Engineer: The target is a bacterial ChrR-like cupin domain-containing protein.

Target sequence: MPGMSWHKISYNKENGGNGTYLLKMEPNAKSLPHVHTGFEEFLMLEGELTDPDNKVFKKGDFVTFEPGSTHSSFTKDGCLILVFMRGINKPL

Starting minibinder: MSENDKIEVEYSKVIENGEKIHKVRVKVNGELILELAVSEDELEKLKKKKVRGRIDIEVNPETKLSKEVIARLFTEALAKLRAQ

In silico complex, binder last:
Amino acid sequence: MPGMSWHKISYNKENGGNGTYLLKMEPNAKSLPHVHTGFEEFLMLEGELTDPDNKVFKKGDFVTFEPGSTHSSFTKDGCLILVFMRGINKPL
Amino acid sequence: MSENDKIEVEYSKVIENGEKIHKVRVKVNGELILELAVSEDELEKLKKKKVRGRIDIEVNPETKLSKEVIARLFTEALAKLRAQ
Repeated sequence: MPGMSWHKISYNKENGGNGTYLLKMEPNAKSLPHVHTGFEEFLMLEGELTDPDNKVFKKGDFVTFEPGSTHSSFTKDGCLILVFMRGINKPL
Repeated sequence: MSENDKIEVEYSKVIENGEKIHKVRVKVNGELILELAVSEDELEKLKKKKVRGRIDIEVNPETKLSKEVIARLFTEALAKLRAQ
């Protein structure tokens, strides 16, 4: 994905995508729309992230996404996110 | 970071301006690297895992630790905070 890098912090080898990751997004980076197959949580460490509904997540914001939810995001100036995933995200 | 580094994760509860504030401080070799602070109300939100919550974050600007190491310390600090 352009402008995005993932660094694994911890991982459960039996589940592939289940674990904790550090996500760095460069300025103007966006994630594609996707559906969460399990719980996903993130903590904003640096910068800002914007939802399609113009909701802005800032440093210190902690957010939980439930299974079946959908999500896409954009960052104008870049950001750093601690992400905890309990399932595989599927593209829409 | 080497396996010989001493990592301390300390929880405290303090009163600031009449409010209970829950804090977790992470030190590496005696140097404060990271502090998380959350009000009583925000801590309850973090435990519920249903909506947006807020954590006040301070990272030592002088640290030479990598972003990946600091992220690992965040993971430990958050776990300590949520265990309260």

Analyst: All structures and binding effects here come from computation, not measurement.

Engineer: The starting binder is our template. Its A71, in helix 2, rests against target L22. Does A71W raise, lower or preserve binding?

Analyst: It lowers predicted binding. The mutant has no reliable placement on the target, so I can only infer that tryptophan is too bulky here.

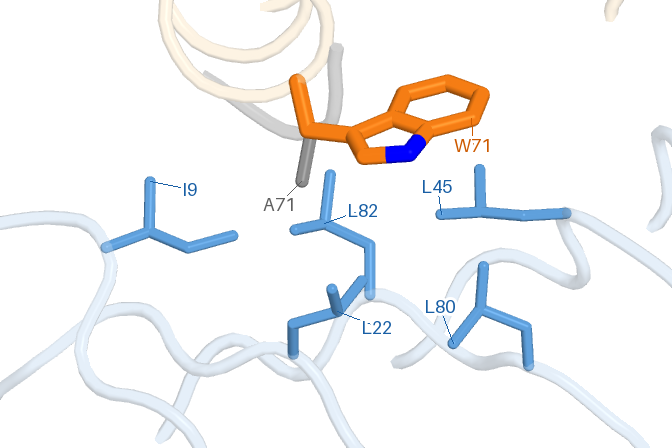
A71W, with the old side chain gray, the new one orange, and target I9, L22, L45, L80 and L82 blue. Only one of the repeated predictions is pictured each time, with dashes for its possible hydrogen bonds; the description keeps to bonds found in a majority of the models.

Engineer: Binder loop residue I55 touches target L43 and shares a backbone hydrogen bond with G60, while R82 in helix 2 forms a salt bridge with target E41. Is I55H+R82K better, worse or the same?

Analyst: Far worse in the prediction, with no dependable bound structure. A polar histidine may suit the hydrophobic contact poorly, or the shorter lysine may weaken the bridge, but their effects can't be separated.

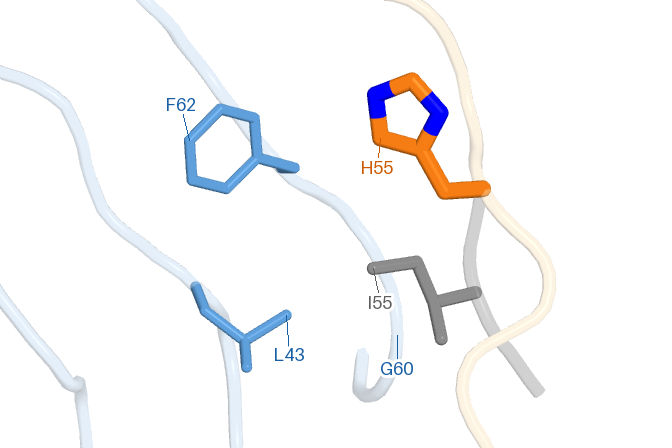
I55H beside target L43, G60 and F62.

Engineer: Back at the alanine against target L22, does A71Y make a weaker or stronger partner?

Analyst: Weaker, the prediction suggests, and its docking is uncertain. Two large aromatics now fare worse than alanine, which probably lets the helix lie close to the target's sheet.

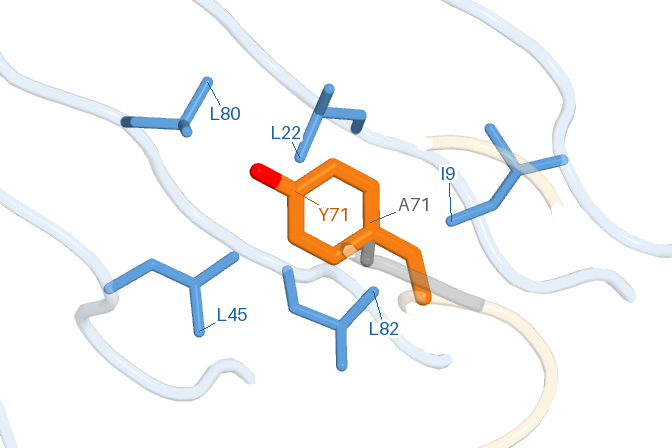
A71Y among target I9, L22, L45, L80 and L82.

Engineer: In helix 2, K67 pairs with target E46 and leans on L80, while T75 only grazes target I9, T20 and L82. Does K67N+T75W improve binding?

Analyst: No, predicted binding declines sharply, and no convincing complex emerges. Asparagine removes the charge needed for the salt bridge, and tryptophan may crowd the sheet. Either or both could be responsible.

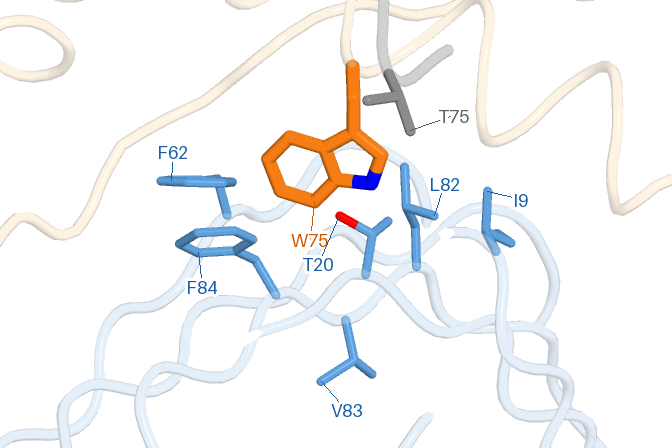
T75W with target I9, T20, L82 and F84.

Engineer: In what direction, if any, does K67R move binding, given that lysine's contacts with target E46 and L80?

Analyst: Predicted binding stays about level, so the template stands. Arginine keeps the bridge to target E46, but loses the L80 contact and approaches the positive K24. Retaining the charge pair may be enough.

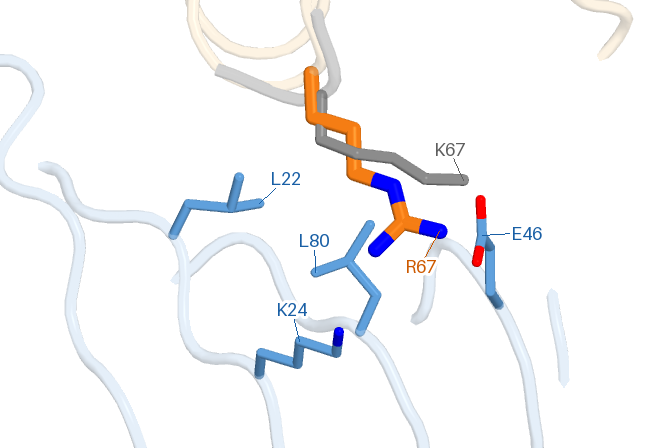
K67R near target L22, K24, E46 and L80.

Engineer: Binder V51, in a loop, just brushes target F62. Is V51A likely to hurt the interaction?

Analyst: No, it is predicted to help, and this mutant becomes the template. A51 gains a backbone hydrogen bond with target T64. Removing a branched side chain that contributes little may let the two main chains meet.

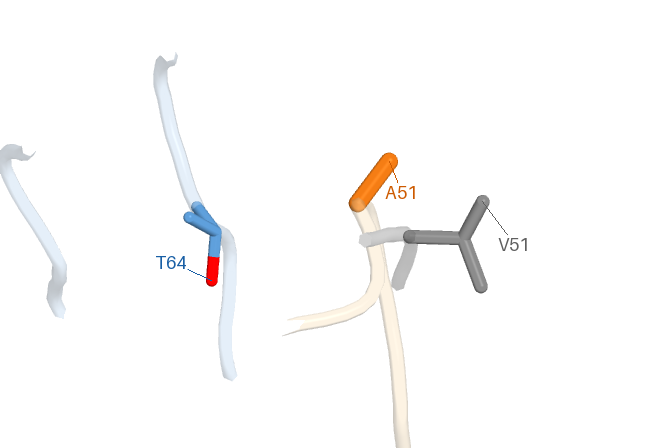
V51A next to target T64.

Engineer: Consider I57M+A71W. In this template, I57 in strand 5 contacts target L45 and K59, and A71 contacts target I9 and L22. Does the pair raise, lower or preserve binding?

Analyst: It greatly lowers computed binding. M57 adds target L43, while W71 lies against target L22, L45 and L80, so extra contact is no guarantee of a better fit. Tryptophan is the likelier cause given its earlier result, though this pair doesn't isolate it.

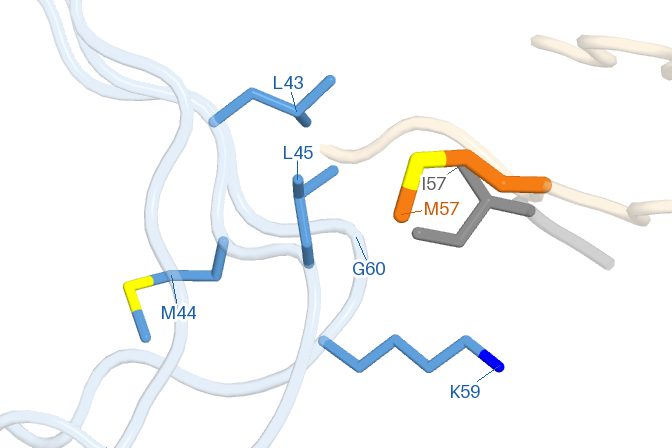
I57M with target L43, L45, K59 and G60.

Engineer: R54 in strand 4 hydrogen-bonds to the target's K59 backbone, touches G60 and forms a salt bridge with D61. E68 in helix 2 touches and hydrogen-bonds to target H7. Is R54Q+E68H better, worse or the same?

Analyst: About the same, as modelled, and neither edit is kept. Q54 retains the contacts with target K59 and G60, and H68 still meets target H7. The lost bridge and hydrogen bond may be worth little, or be offset as binder R82 gains contact with target F62, although binder I55 loses its own.

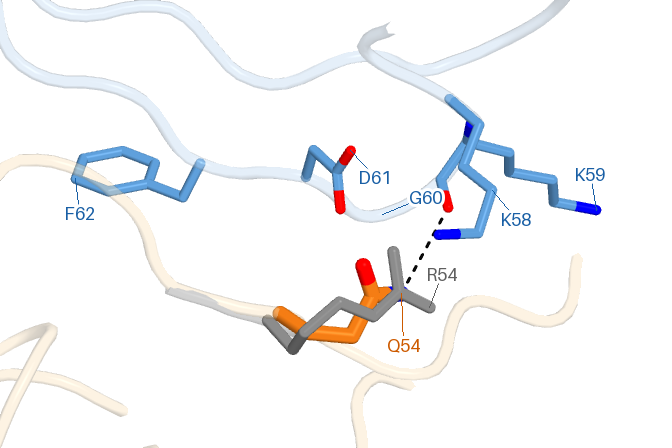
R54Q alongside target K59, G60 and D61.

Engineer: L46 in helix 1 sits against target F62. Is L46A a weaker or stronger partner?

Analyst: Much weaker by prediction, with no trustworthy binding arrangement. Alanine is probably too short to cover the aromatic ring, suggesting that this hydrophobic contact anchors the binder.

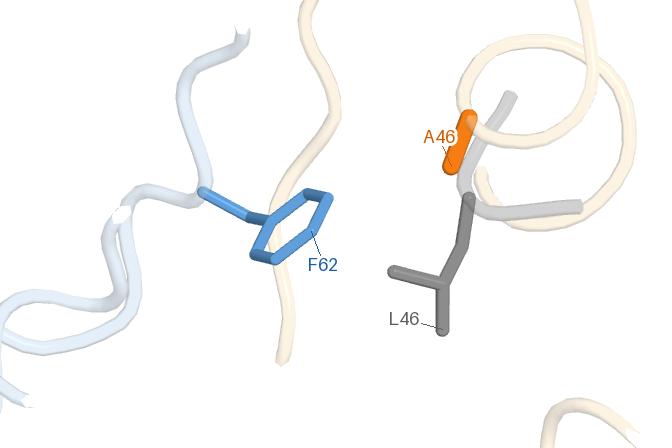
L46A facing target F62.

Engineer: Binder R54 engages target K59, G60 and D61, while I55 touches target L43 and F62 and bonds to the G60 backbone. Does R54H+I55V improve on the template?

Analyst: No, predicted binding is on a par, so the template stays. H54 touches target G60 and hydrogen-bonds to D61. V55 keeps the backbone bond and target F62 but loses L43, which binder L78 picks up, and binder K45 also reaches target F62. The hydrophobic patch seems to remain adequately covered.

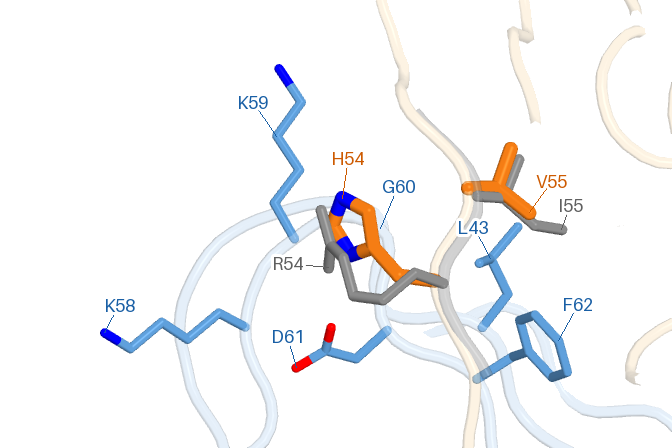
R54H+I55V with target L43, K59, G60, D61 and F62.

Engineer: Binder T75 only skims target I9, T20, L82 and F84. Which way, if any, does T75F move binding?

Analyst: Downward, in the prediction. F75 makes fuller contact with target I9, T20 and F84, and binder K49 settles against target E41, so the contacts don't explain the decline. The ring may simply be too large for the helix to seat comfortably.

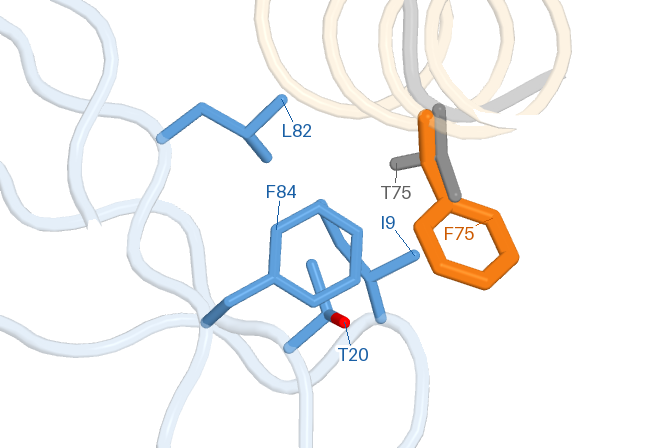
T75F among target I9, T20, L82 and F84.

Engineer: Binder loop residue K49 forms a salt bridge with target E41, close to the target's positive R86. Is K49R likely to hurt?

Analyst: No, it is expected to help, and it joins V51A in the template. R49 has the same bridge and the same like-charged neighbour, leaving the gain unexplained by contacts. Its broader charged group might meet the carboxylate at a better angle.

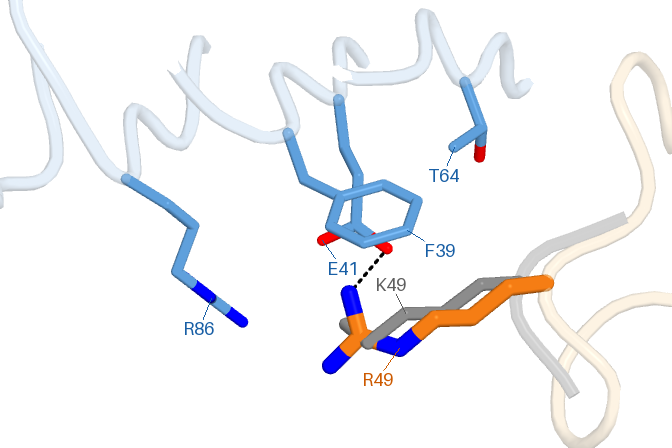
K49R near target F39, E41, T64 and R86.

Engineer: Consider I57V, where the isoleucine lies against target L45 and K59. Does it raise, lower or preserve binding?

Analyst: It lowers predicted binding steeply. V57 contacts target L43 in place of those two. Valine is only one carbon smaller, so reach may matter at this position.

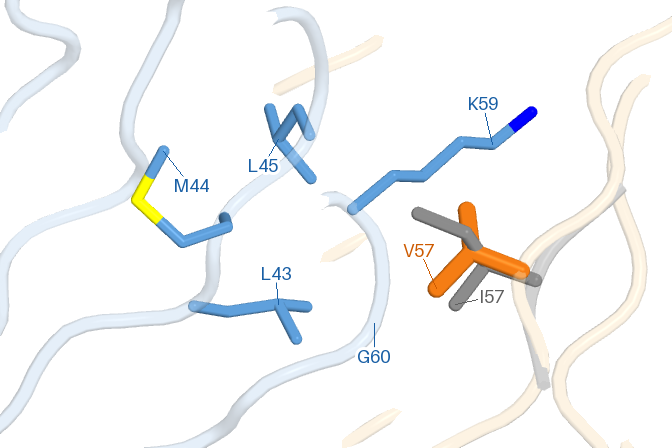
I57V beside target L43, L45, K59 and G60.

Engineer: R52 in strand 4 rests on target F57, hydrogen-bonds to the V56 backbone and pairs with D61. Is R52K better, worse or the same?

Analyst: Much the same in computed binding, and it isn't carried forward. K52 keeps only target F57, while binder R49 gains contact with target F39. A long side chain across the ring may matter more than the polar links.

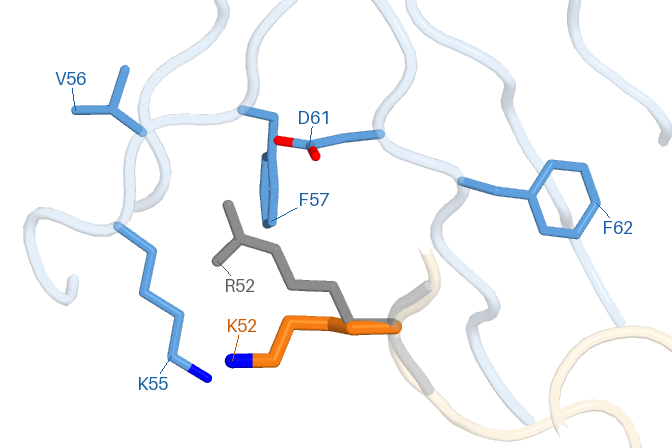
R52K with target K55, V56, F57 and D61.

Engineer: Binder R49 bridges to target E41 beside R86. Is R49Y a weaker or stronger partner?

Analyst: Weaker, it appears from the prediction. Y49 contacts target F39, E41 and R86 and hydrogen-bonds to R86, but the salt bridge is gone. Binder K50 now touches target E66, both K50 and A51 lose their backbone bonds to target T64, and binder I55 leaves target L43. The ring probably displaces the loop.

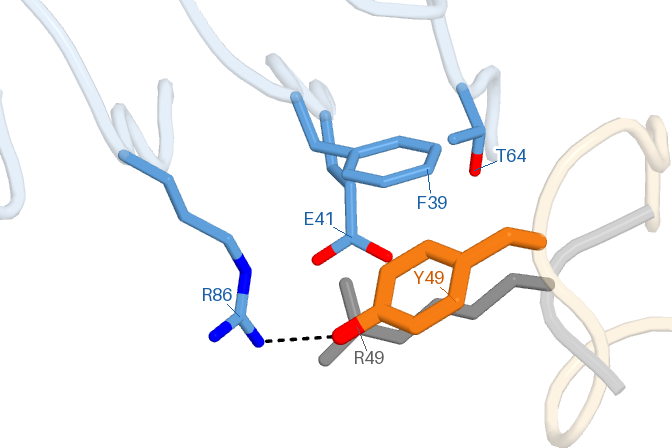
R49Y among target F39, E41, T64 and R86.

Engineer: Returning to binder I57, against target L45 and K59, does I57M alone improve binding?

Analyst: No, modelled binding is comparable, and isoleucine stays. M57 keeps both contacts and adds target L43 and G60, while binder I55 loses L43. This fits a need for reach that methionine meets and valine doesn't. It also points to A71W as the main liability in the earlier pair, although the template differs.

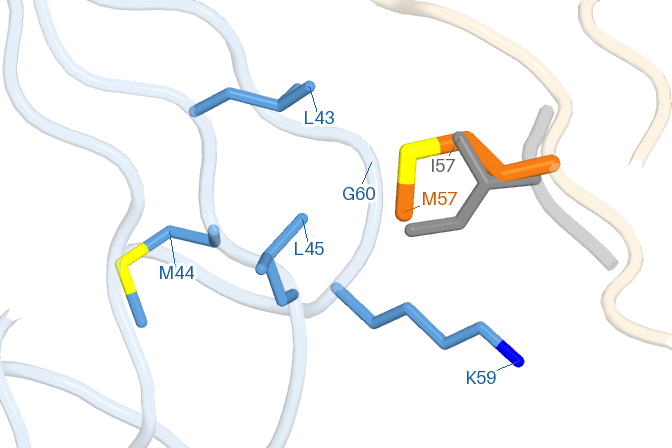
I57M against target L43, L45, K59 and G60.

Engineer: Binder L46 covers target F62, and F74 in helix 2 touches target L45. In what direction, if any, does L46M+F74I move binding?

Analyst: Upward, by prediction, and both edits enter the template. M46 still covers target F62, and I74 reaches target L82 as well as L45. Binder R52 loses its bond to target V56, and binder L78 leaves target F62. Flexible methionine and compact isoleucine may fit these hydrophobic surfaces better, but neither can be credited alone.

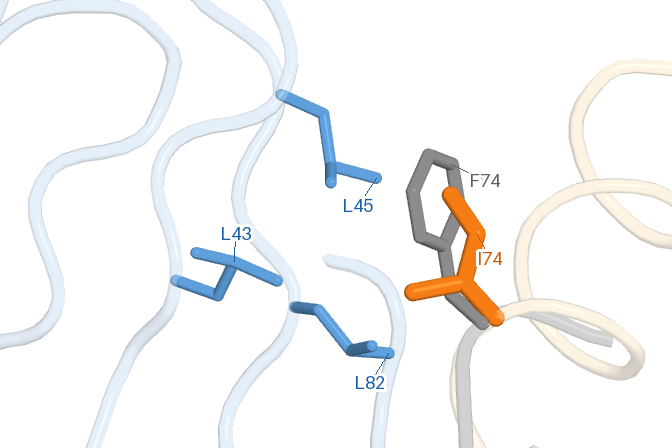
F74I beside target L43, L45 and L82.

Engineer: Which design is best overall?

Analyst: The one carrying L46M+K49R+V51A+F74I, predicted to bind far better than the start, with a confidently modelled interface: MSENDKIEVEYSKVIENGEKIHKVRVKVNGELILELAVSEDELEKMKKRKARGRIDIEVNPETKLSKEVIARLITEALAKLRAQ

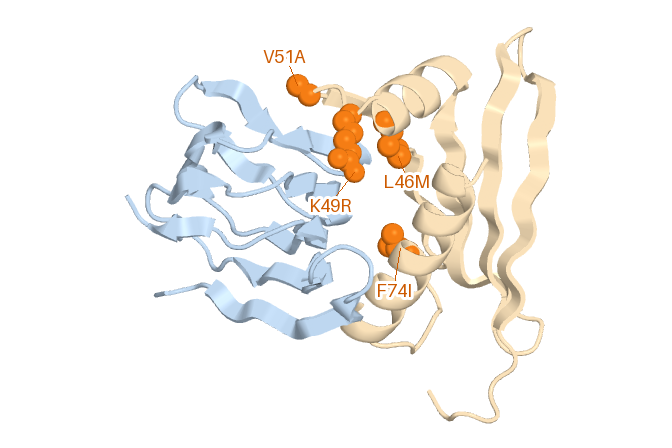
The final complex, with the target pale blue, the binder pale orange and side chains that differ from the start as orange spheres.

Engineer: What does this target want from a binder?

Analyst: The predictions favor backbone pairing backed by closely fitted hydrophobic side chains. Binder A51, G53 and I55 bond to the main chain of target T64, F62 and G60, with alanine preferred over valine at 51. Binder position 46 wants leucine or methionine over target F62, and 57 wants isoleucine or methionine near target L43 and L45. Helix 2 does best with small residues at 71 and 75, and its I74 fits against target L45 and L82.

Around that core, the favored design has arginine at 49 near target F39, and positive side chains at 67 and 82 pairing with target E46 and E41. Binder positions 52, 54 and 68 appear more tolerant. The predictions argue against shortening 46 or 57, against aromatics at 49, 71 or 75, and against the I55H+R82K and K67N+T75W combinations.